A nanobody against a staphylococcal DUF3168 protein

The surface covered by this nanobody centred on the end of a helix and the loop leading out of it, with a second loop and another helix alongside. It offered lysines, exposed backbone, and a patch of prolines, valines and aromatic rings. The target was a DUF3168 domain-containing protein from Staphylococcus, possibly just one domain of it.

Target sequence: MMLSPQLQLYNKVFKQLLKYGVPVIDVKDIGQTLPYPFFVVQRMNVKKSFLAFDRFSSEATLLIHVWSVADDESVHDDAVSFAESVVSTPIELDGYDAMPDNIDTRFIVDTTTNQLLNHTVITADYKIY

Starting nanobody sequence: QVQLVESGGRLVQTGGSLRLSCAASGDTDDITMMGWFRQAPGKEREFVAAIGWIGGYKYYADSVAGRFTISRDNAKNTVALQMNSLKPEDTAIYYCAAGWWVGSEFRVDYWGQGTQVTVSS

Predicted structure:
Amino acid sequence: MMLSPQLQLYNKVFKQLLKYGVPVIDVKDIGQTLPYPFFVVQRMNVKKSFLAFDRFSSEATLLIHVWSVADDESVHDDAVSFAESVVSTPIELDGYDAMPDNIDTRFIVDTTTNQLLNHTVITADYKIY
Amino acid sequence: QVQLVESGGRLVQTGGSLRLSCAASGDTDDITMMGWFRQAPGKEREFVAAIGWIGGYKYYADSVAGRFTISRDNAKNTVALQMNSLKPEDTAIYYCAAGWWVGSEFRVDYWGQGTQVTVSS
Repeated sequence: MMLSPQLQLYNKVFKQLLKYGVPVIDVKDIGQTLPYPFFVVQRMNVKKSFLAFDRFSSEATLLIHVWSVADDESVHDDAVSFAESVVSTPIELDGYDAMPDNIDTRFIVDTTTNQLLNHTVITADYKIY
Repeated sequence: QVQLVESGGRLVQTGGSLRLSCAASGDTDDITMMGWFRQAPGKEREFVAAIGWIGGYKYYADSVAGRFTISRDNAKNTVALQMNSLKPEDTAIYYCAAGWWVGSEFRVDYWGQGTQVTVSS
């Protein structure tokens, strides 16, 4: 049975992030102890829209969290840049194409722990054709 | 398939230094991480150091942190382990490894044949 385009997109982005050579987990697995830096991937809402009577489009959003220790700022910048490059590239799926629509990147100041951490959230929106 | 070939293992005195090298060949576009494990006589193979192939972030076991430095040369598809302030407990067969993260675990897909490091008193 063929996977949904949303799950296919998630799986391909997850696999591409693994190529960076750091741990990658789904948000549901956050309880694990991981070495820094690492990525967290989160699937978001799925929307379907009717455009013209002869086509459909779907929308999908992924969040990628990048975590690193504060004294590794150049490593953090590299990891964020890599993740942005992954989500900026059209992704061919089985039976579909996922096209980047919007990317929003926010650095989040983490002052809630005893350890100084870099935390960046990348919100990647796609249109699926 | 990736093939890994280590070099540089030898006998050194306590306090000495040694540089290990590992060359990767074959389907090197599949390389995600490279690193080193070691196995002392009568012990299980243990993690020493690793480096991300694209990201370049370095990971060290606590027992070698500050004494060993891992580095890579992606143009030559090599990784090196600079080992300083060597101790008798560093005596082991050192294995080059290639793999990737599965959750919190570094999964090794390819092993080298190993190179012997012996540190004398």

Nothing was measured here; all structures and outcomes came from computational prediction. Numbering runs sequentially along each chain and follows no antibody scheme. Each variant was built on the baseline, the best design up to that point, and compared with it.

In the starting model, the binder's CDR1 rested T32 against target K19 and M33 against target G21. From CDR2, I54 lay on the target's K19, Y20 and F82, Y57 on its Y36, P37 and V75, and Y59 on its P35. W101 of CDR3 hydrogen-bonded to the target's G21 backbone and covered its V22, P23 and P35.

Against the target, G55→N made for a worse predicted binder. This CDR2 glycine had formed a backbone hydrogen bond with target Y20, and with asparagine the nanobody could not be placed reliably. Glycine allows close approaches and backbone angles that other residues find costly, and the loop may have needed either.

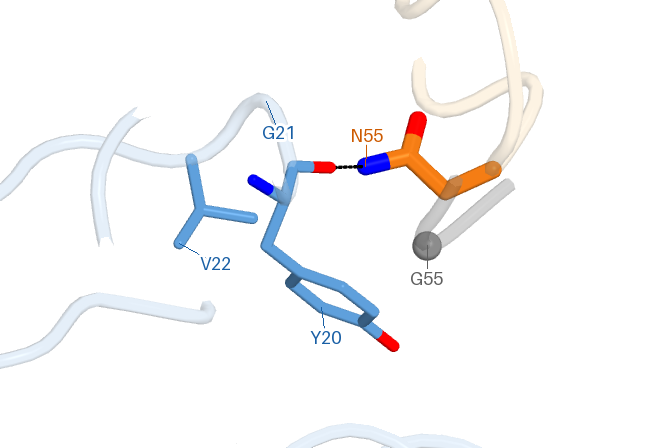
G55→N beside target Y20, G21 and V22, with the old side chain in gray, the new one in orange and target residues in blue. Only one of the repeated predictions is pictured each time, with dashes for its possible hydrogen bonds; the text goes by what most predictions agree on, which may be fewer bonds.

The predicted consequence of T32→G was strengthened binding. The threonine had pressed against target K19, whereas glycine only grazed L18, K19 and G21. Meanwhile W100, in the binder's CDR3, gained contact with target K15. Removing a branched side chain may have let the neighbouring loops settle against the helix, repaying the local loss. This variant became the baseline.

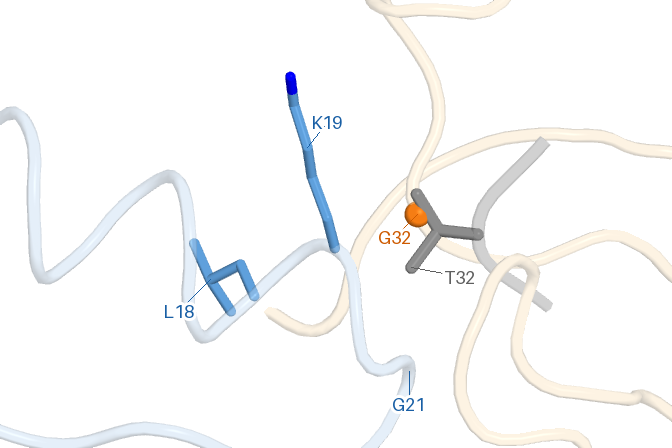
T32→G with target L18, K19 and G21.

When D29→T was applied, predicted binding went down. Both residues at this CDR1 position merely brushed target K19. Farther away, the binder's Y57 gained contacts with target Y20 and V22, but W101 lost its hold on G21 and V22, including the hydrogen bond. Giving up a negative charge near a lysine-bearing helix could have contributed, though the local contacts did not explain the shift.

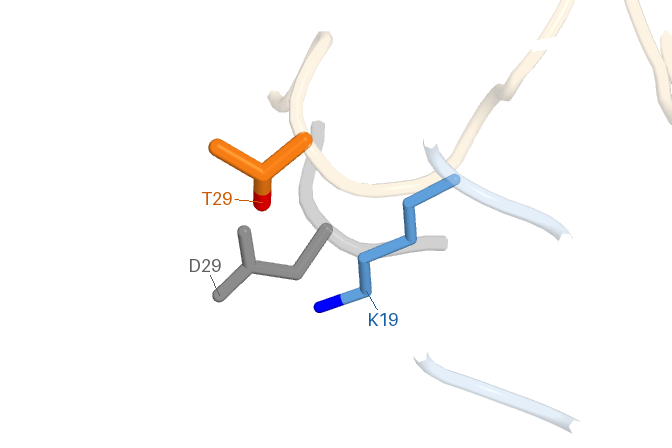
D29→T with target K19.

G55→P + G56→V + Y57→F gave a far worse predicted binder, with no dependable placement on the target. In the baseline, G55 had bonded to the backbone of target Y20, and Y57 to that of Y36 while lying against P37 and V75. Proline lacks an amide hydrogen, valine restricts the backbone, and phenylalanine lacks tyrosine's hydroxyl. Any of these could have upset CDR2, and their effects could not be separated.

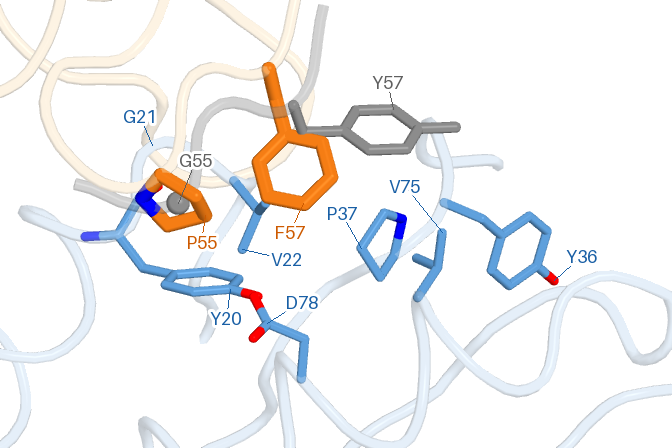
Y57→F and G55→P with target Y20, G21, V22, Y36, P37, V75 and D78.

Y59→I made for a far worse binder in the model. The CDR2 tyrosine had rested on target P35, while isoleucine only skimmed G21. The binder's Y57 picked up target V22, but G55 lost its backbone bond to Y20. Aromatic rings sit well against proline, and the shorter, branched isoleucine probably could not supply the same reach or flat face.

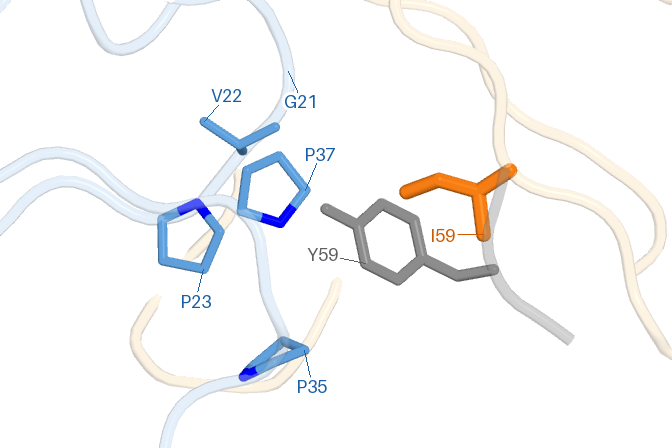
Y59→I with target G21, V22, P23, P35 and P37.

The consequence of G56→L was greatly weakened predicted binding. Glycine and leucine alike made only glancing contact with target Y20, so the contacts left the drop unexplained. One possibility was that this glycine mattered for the shape of the CDR2 turn.

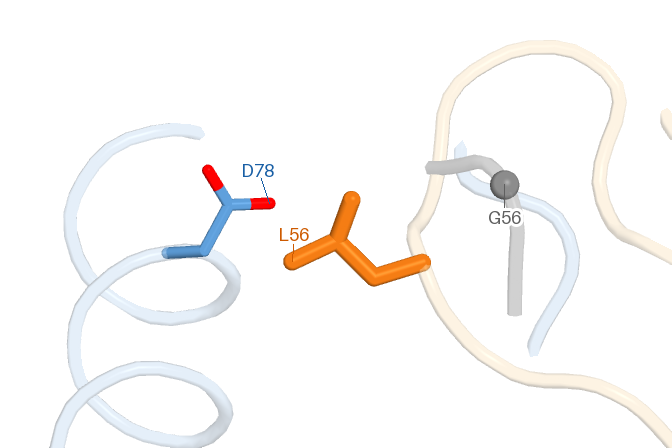
G56→L with target D78.

With G52→T, predicted binding fell steeply. This CDR2 glycine had hardly reached target Y20 and G21, and threonine now sat against G21. The binder's Y57 also gained contacts with target Y20, V22 and the V75 backbone, but W100 came off K15 and W101 lost its packing against G21. The added bulk seemed to favour one loop at the expense of another, so new contacts were no assurance of a better fit.

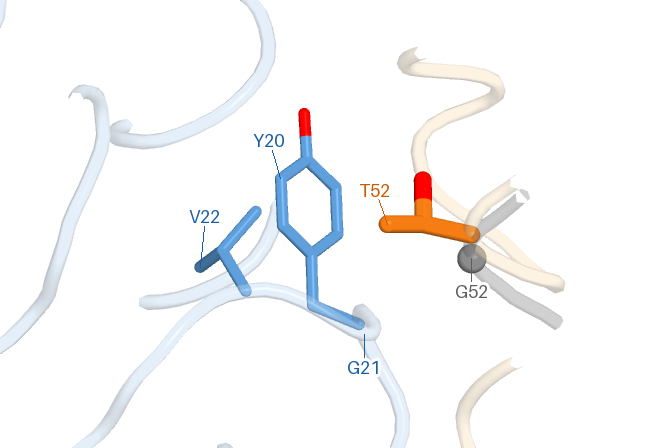
G52→T with target Y20, G21 and V22.

I54→S gave a better predicted binder. Serine kept the isoleucine's backbone hydrogen bond with target K19 and its contacts with K19 and F82, giving up Y20. The larger changes were nearby: the binder's D29 formed a salt bridge with target K15, both D29 and I31 hydrogen-bonded to K19, and G55 exchanged its backbone partner from Y20 to K19. The gain plausibly came from this resettling of CDR1 and CDR2 around the helix end. The edit joined T32→G in the baseline.

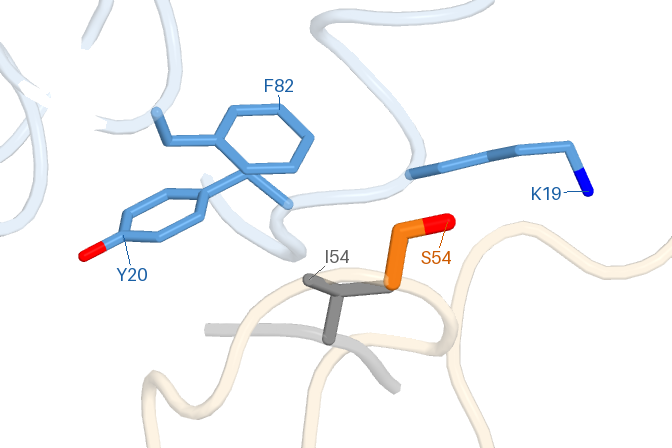
I54→S with target K19, Y20 and F82.

Against the target, D29→N + G55→K + Y57→D made for a far worse predicted binder, and no convincing complex emerged. The edits removed the charge that paired with target K15, put a long side chain on the glycine bonded to K19, and replaced the ring covering Y20, V22, P37 and V75 with a carboxylate. Each was a plausible liability, but none could be singled out.

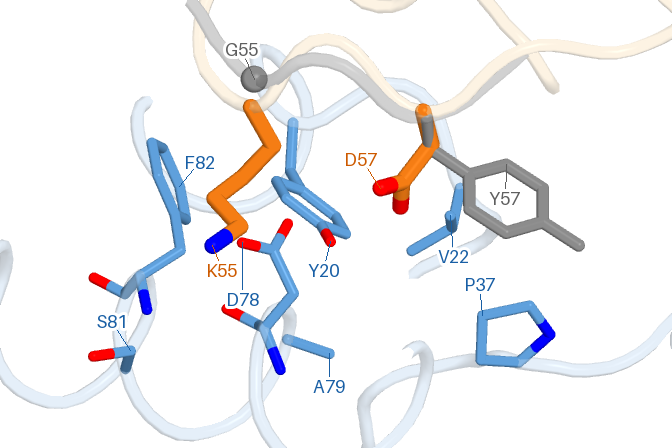
Y57→D and G55→K, laid onto the earlier design's pose, with target Y20, V22, P37, D78, A79, S81 and F82.

The modelled consequence of Y57→K + Y59→L + S104→R was much weaker binding. Of the target patch that Y57 had covered, lysine retained only P37. Y59 had by now been hydrogen-bonding to the target's G21 backbone, and leucine found no lasting partner. Arginine in CDR3, like the serine before it, only skirted target T33 and L34. The binder's T28 gained a bond to target K19, but G55 and W101 lost their bonds to K19 and G21. Losing both tyrosines was a likely cause, though not an isolated one.

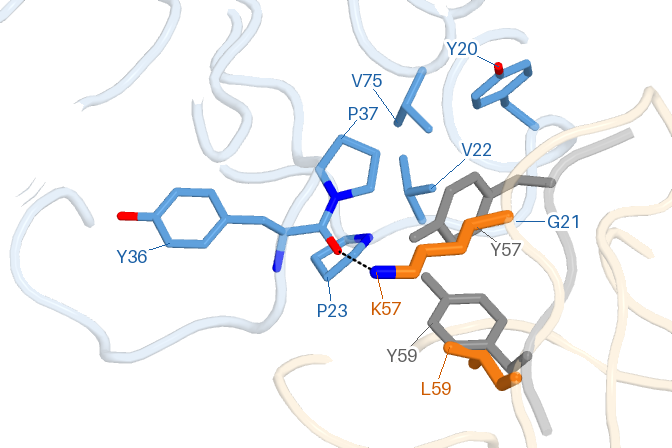
Y57→K and Y59→L with target Y20, G21, V22, P23, Y36, P37 and V75.

When M33→L + W100→R + S104→P was applied, predicted binding went up. Leucine preserved the methionine's contact with target G21. Arginine gave up the tryptophan's packing against target K15, L18 and K19, while the binder's D30 gained a salt bridge to K15. Proline settled against target Q32 and L34, which serine had only brushed. A stiffer CDR3 and the added charge pair may have outweighed the lost ring, but the credit belonged to the set, and all three edits entered the baseline.

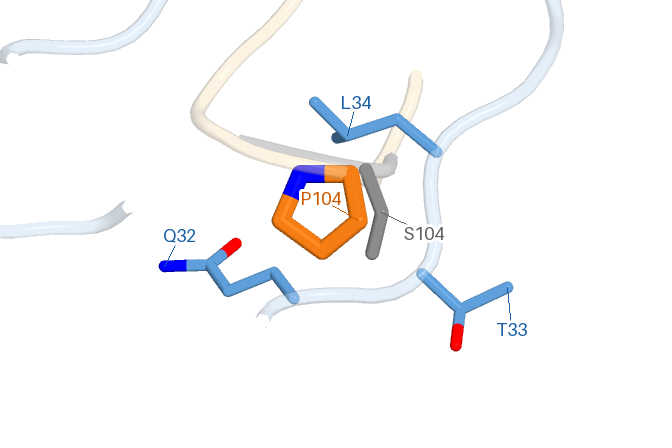
S104→P with target Q32, T33 and L34.

S54→F brought essentially no change in predicted binding, and the baseline kept serine. Phenylalanine made the same backbone bond to target K19 and the same contacts with K19 and F82. The binder's T28 gained a bond to K19, while Y57 lost contact with Y20. Small size alone therefore seemed not to explain serine's earlier advantage; perhaps isoleucine's branching close to the backbone had been the hindrance.

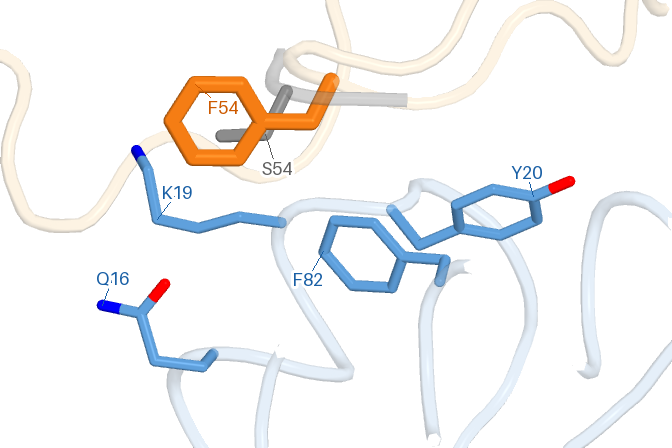
S54→F with target Q16, K19, Y20 and F82.

W53→D + G55→W + G103→Y made for a far worse predicted binder, whose position on the target was uncertain. W53 and G55 had both bonded to the backbone of target K19, with the W53 ring also lying against that lysine. G103 in CDR3 had sat at the fringe of target P23, I25, Q32 and L34. Removing one ring and introducing two in place of glycines could have spoiled the fit in several ways.

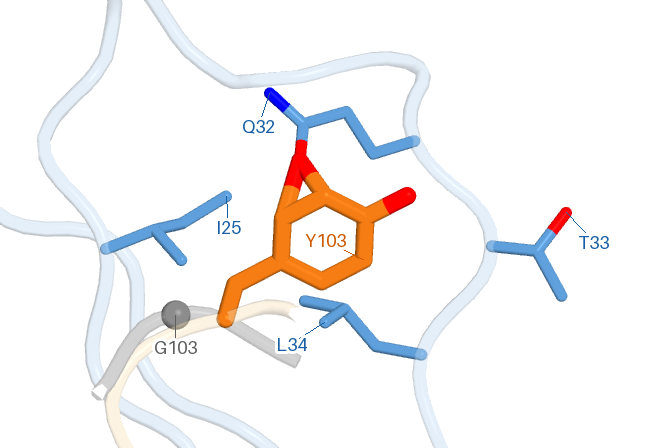
G103→Y with target I25, Q32, T33 and L34.

The predicted consequence of G32→I + Y57→E + W101→F was severely weakened binding, again without a trustworthy complex. Isoleucine restored branching beside target K19, and glutamate put a charge where Y57 had covered a largely nonpolar patch. Phenylalanine lacked the indole NH that had probably supplied W101's bond to target G21, and offered less surface to V22, P23 and P35. The blame could not be apportioned.

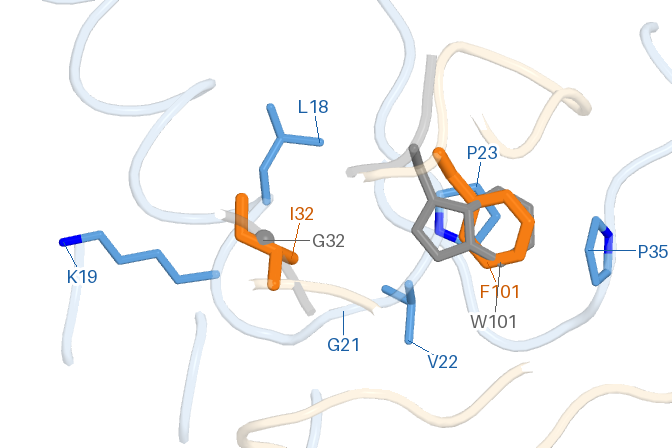
W101→F and G32→I with target L18, K19, G21, V22, P23 and P35.

With L33→R, predicted binding dropped sharply, and the model no longer settled on an arrangement. Leucine, like methionine before it, had lain against target G21. A long, charged side chain was probably hard to accommodate over a glycine that offered it no countercharge.

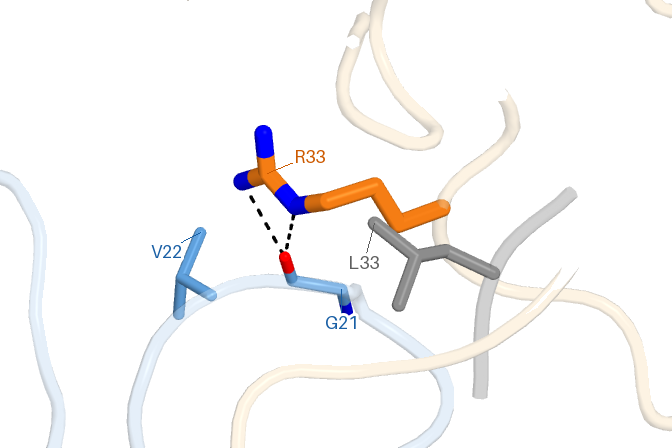
L33→R with target G21 and V22.

I31→T + L33→F + G56→H gave a far worse predicted binder. Threonine kept the backbone bond to target K19, phenylalanine lost leucine's contact with G21, and histidine reached Y20 and F82. The binder's R100 gained target L18, S54 traded packing against K19 for a hydrogen bond to it, and W101 swapped its bond to G21 for one with V24. This suggested a displaced interface, though no single edit could be held responsible.

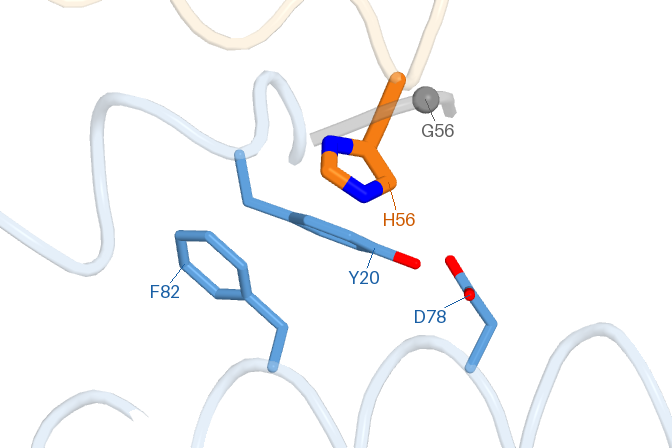
G56→H with target Y20, D78 and F82.

The best design overall carried T32→G + M33→L + I54→S + W100→R + S104→P. It was predicted to bind far better than the starting nanobody, with a confidently modelled interface.

Final sequence: QVQLVESGGRLVQTGGSLRLSCAASGDTDDIGLMGWFRQAPGKEREFVAAIGWSGGYKYYADSVAGRFTISRDNAKNTVALQMNSLKPEDTAIYYCAAGRWVGPEFRVDYWGQGTQVTVSS

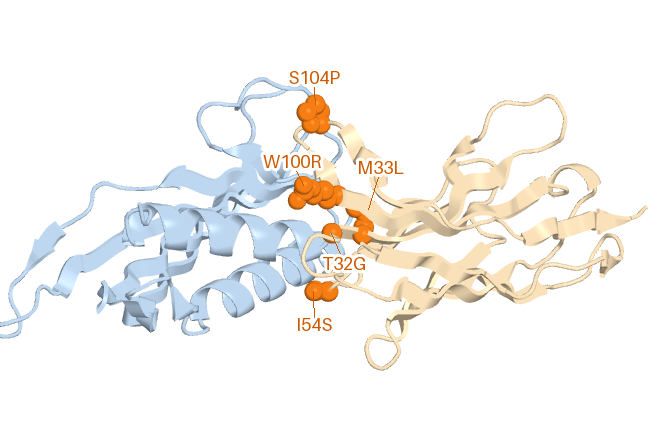
The final complex, with the target in pale blue, the binder in pale orange and side chains that differ from the start as orange spheres.

On this target, the predictions favoured a binder that closely followed the helix end and the loop beyond it. Target K19 took hydrogen bonds from the backbone of binder residues 29, 31 and 53 to 55, while aspartates at 29 and 30 paired with target K15. Aromatic residues carried much of the rest: W53 against target K19, Y57 over Y20, V22, P37 and V75, Y59 bonded to G21, and W101 bonded to G21 while covering V22, P23 and P35. The support for W53, Y57 and W101 came from contacts and combined edits only.

The models also favoured glycine at binder positions 32, 52, 55 and 56, a flexible nonpolar residue at 33, and serine or phenylalanine at 54. Proline at 104 and arginine at 100 were supported only as part of a set. They argued against adding bulk at the CDR2 glycines, placing charge at 33 or 57, and giving up the aspartate at 29 or the aromatic rings around the target's G21 loop.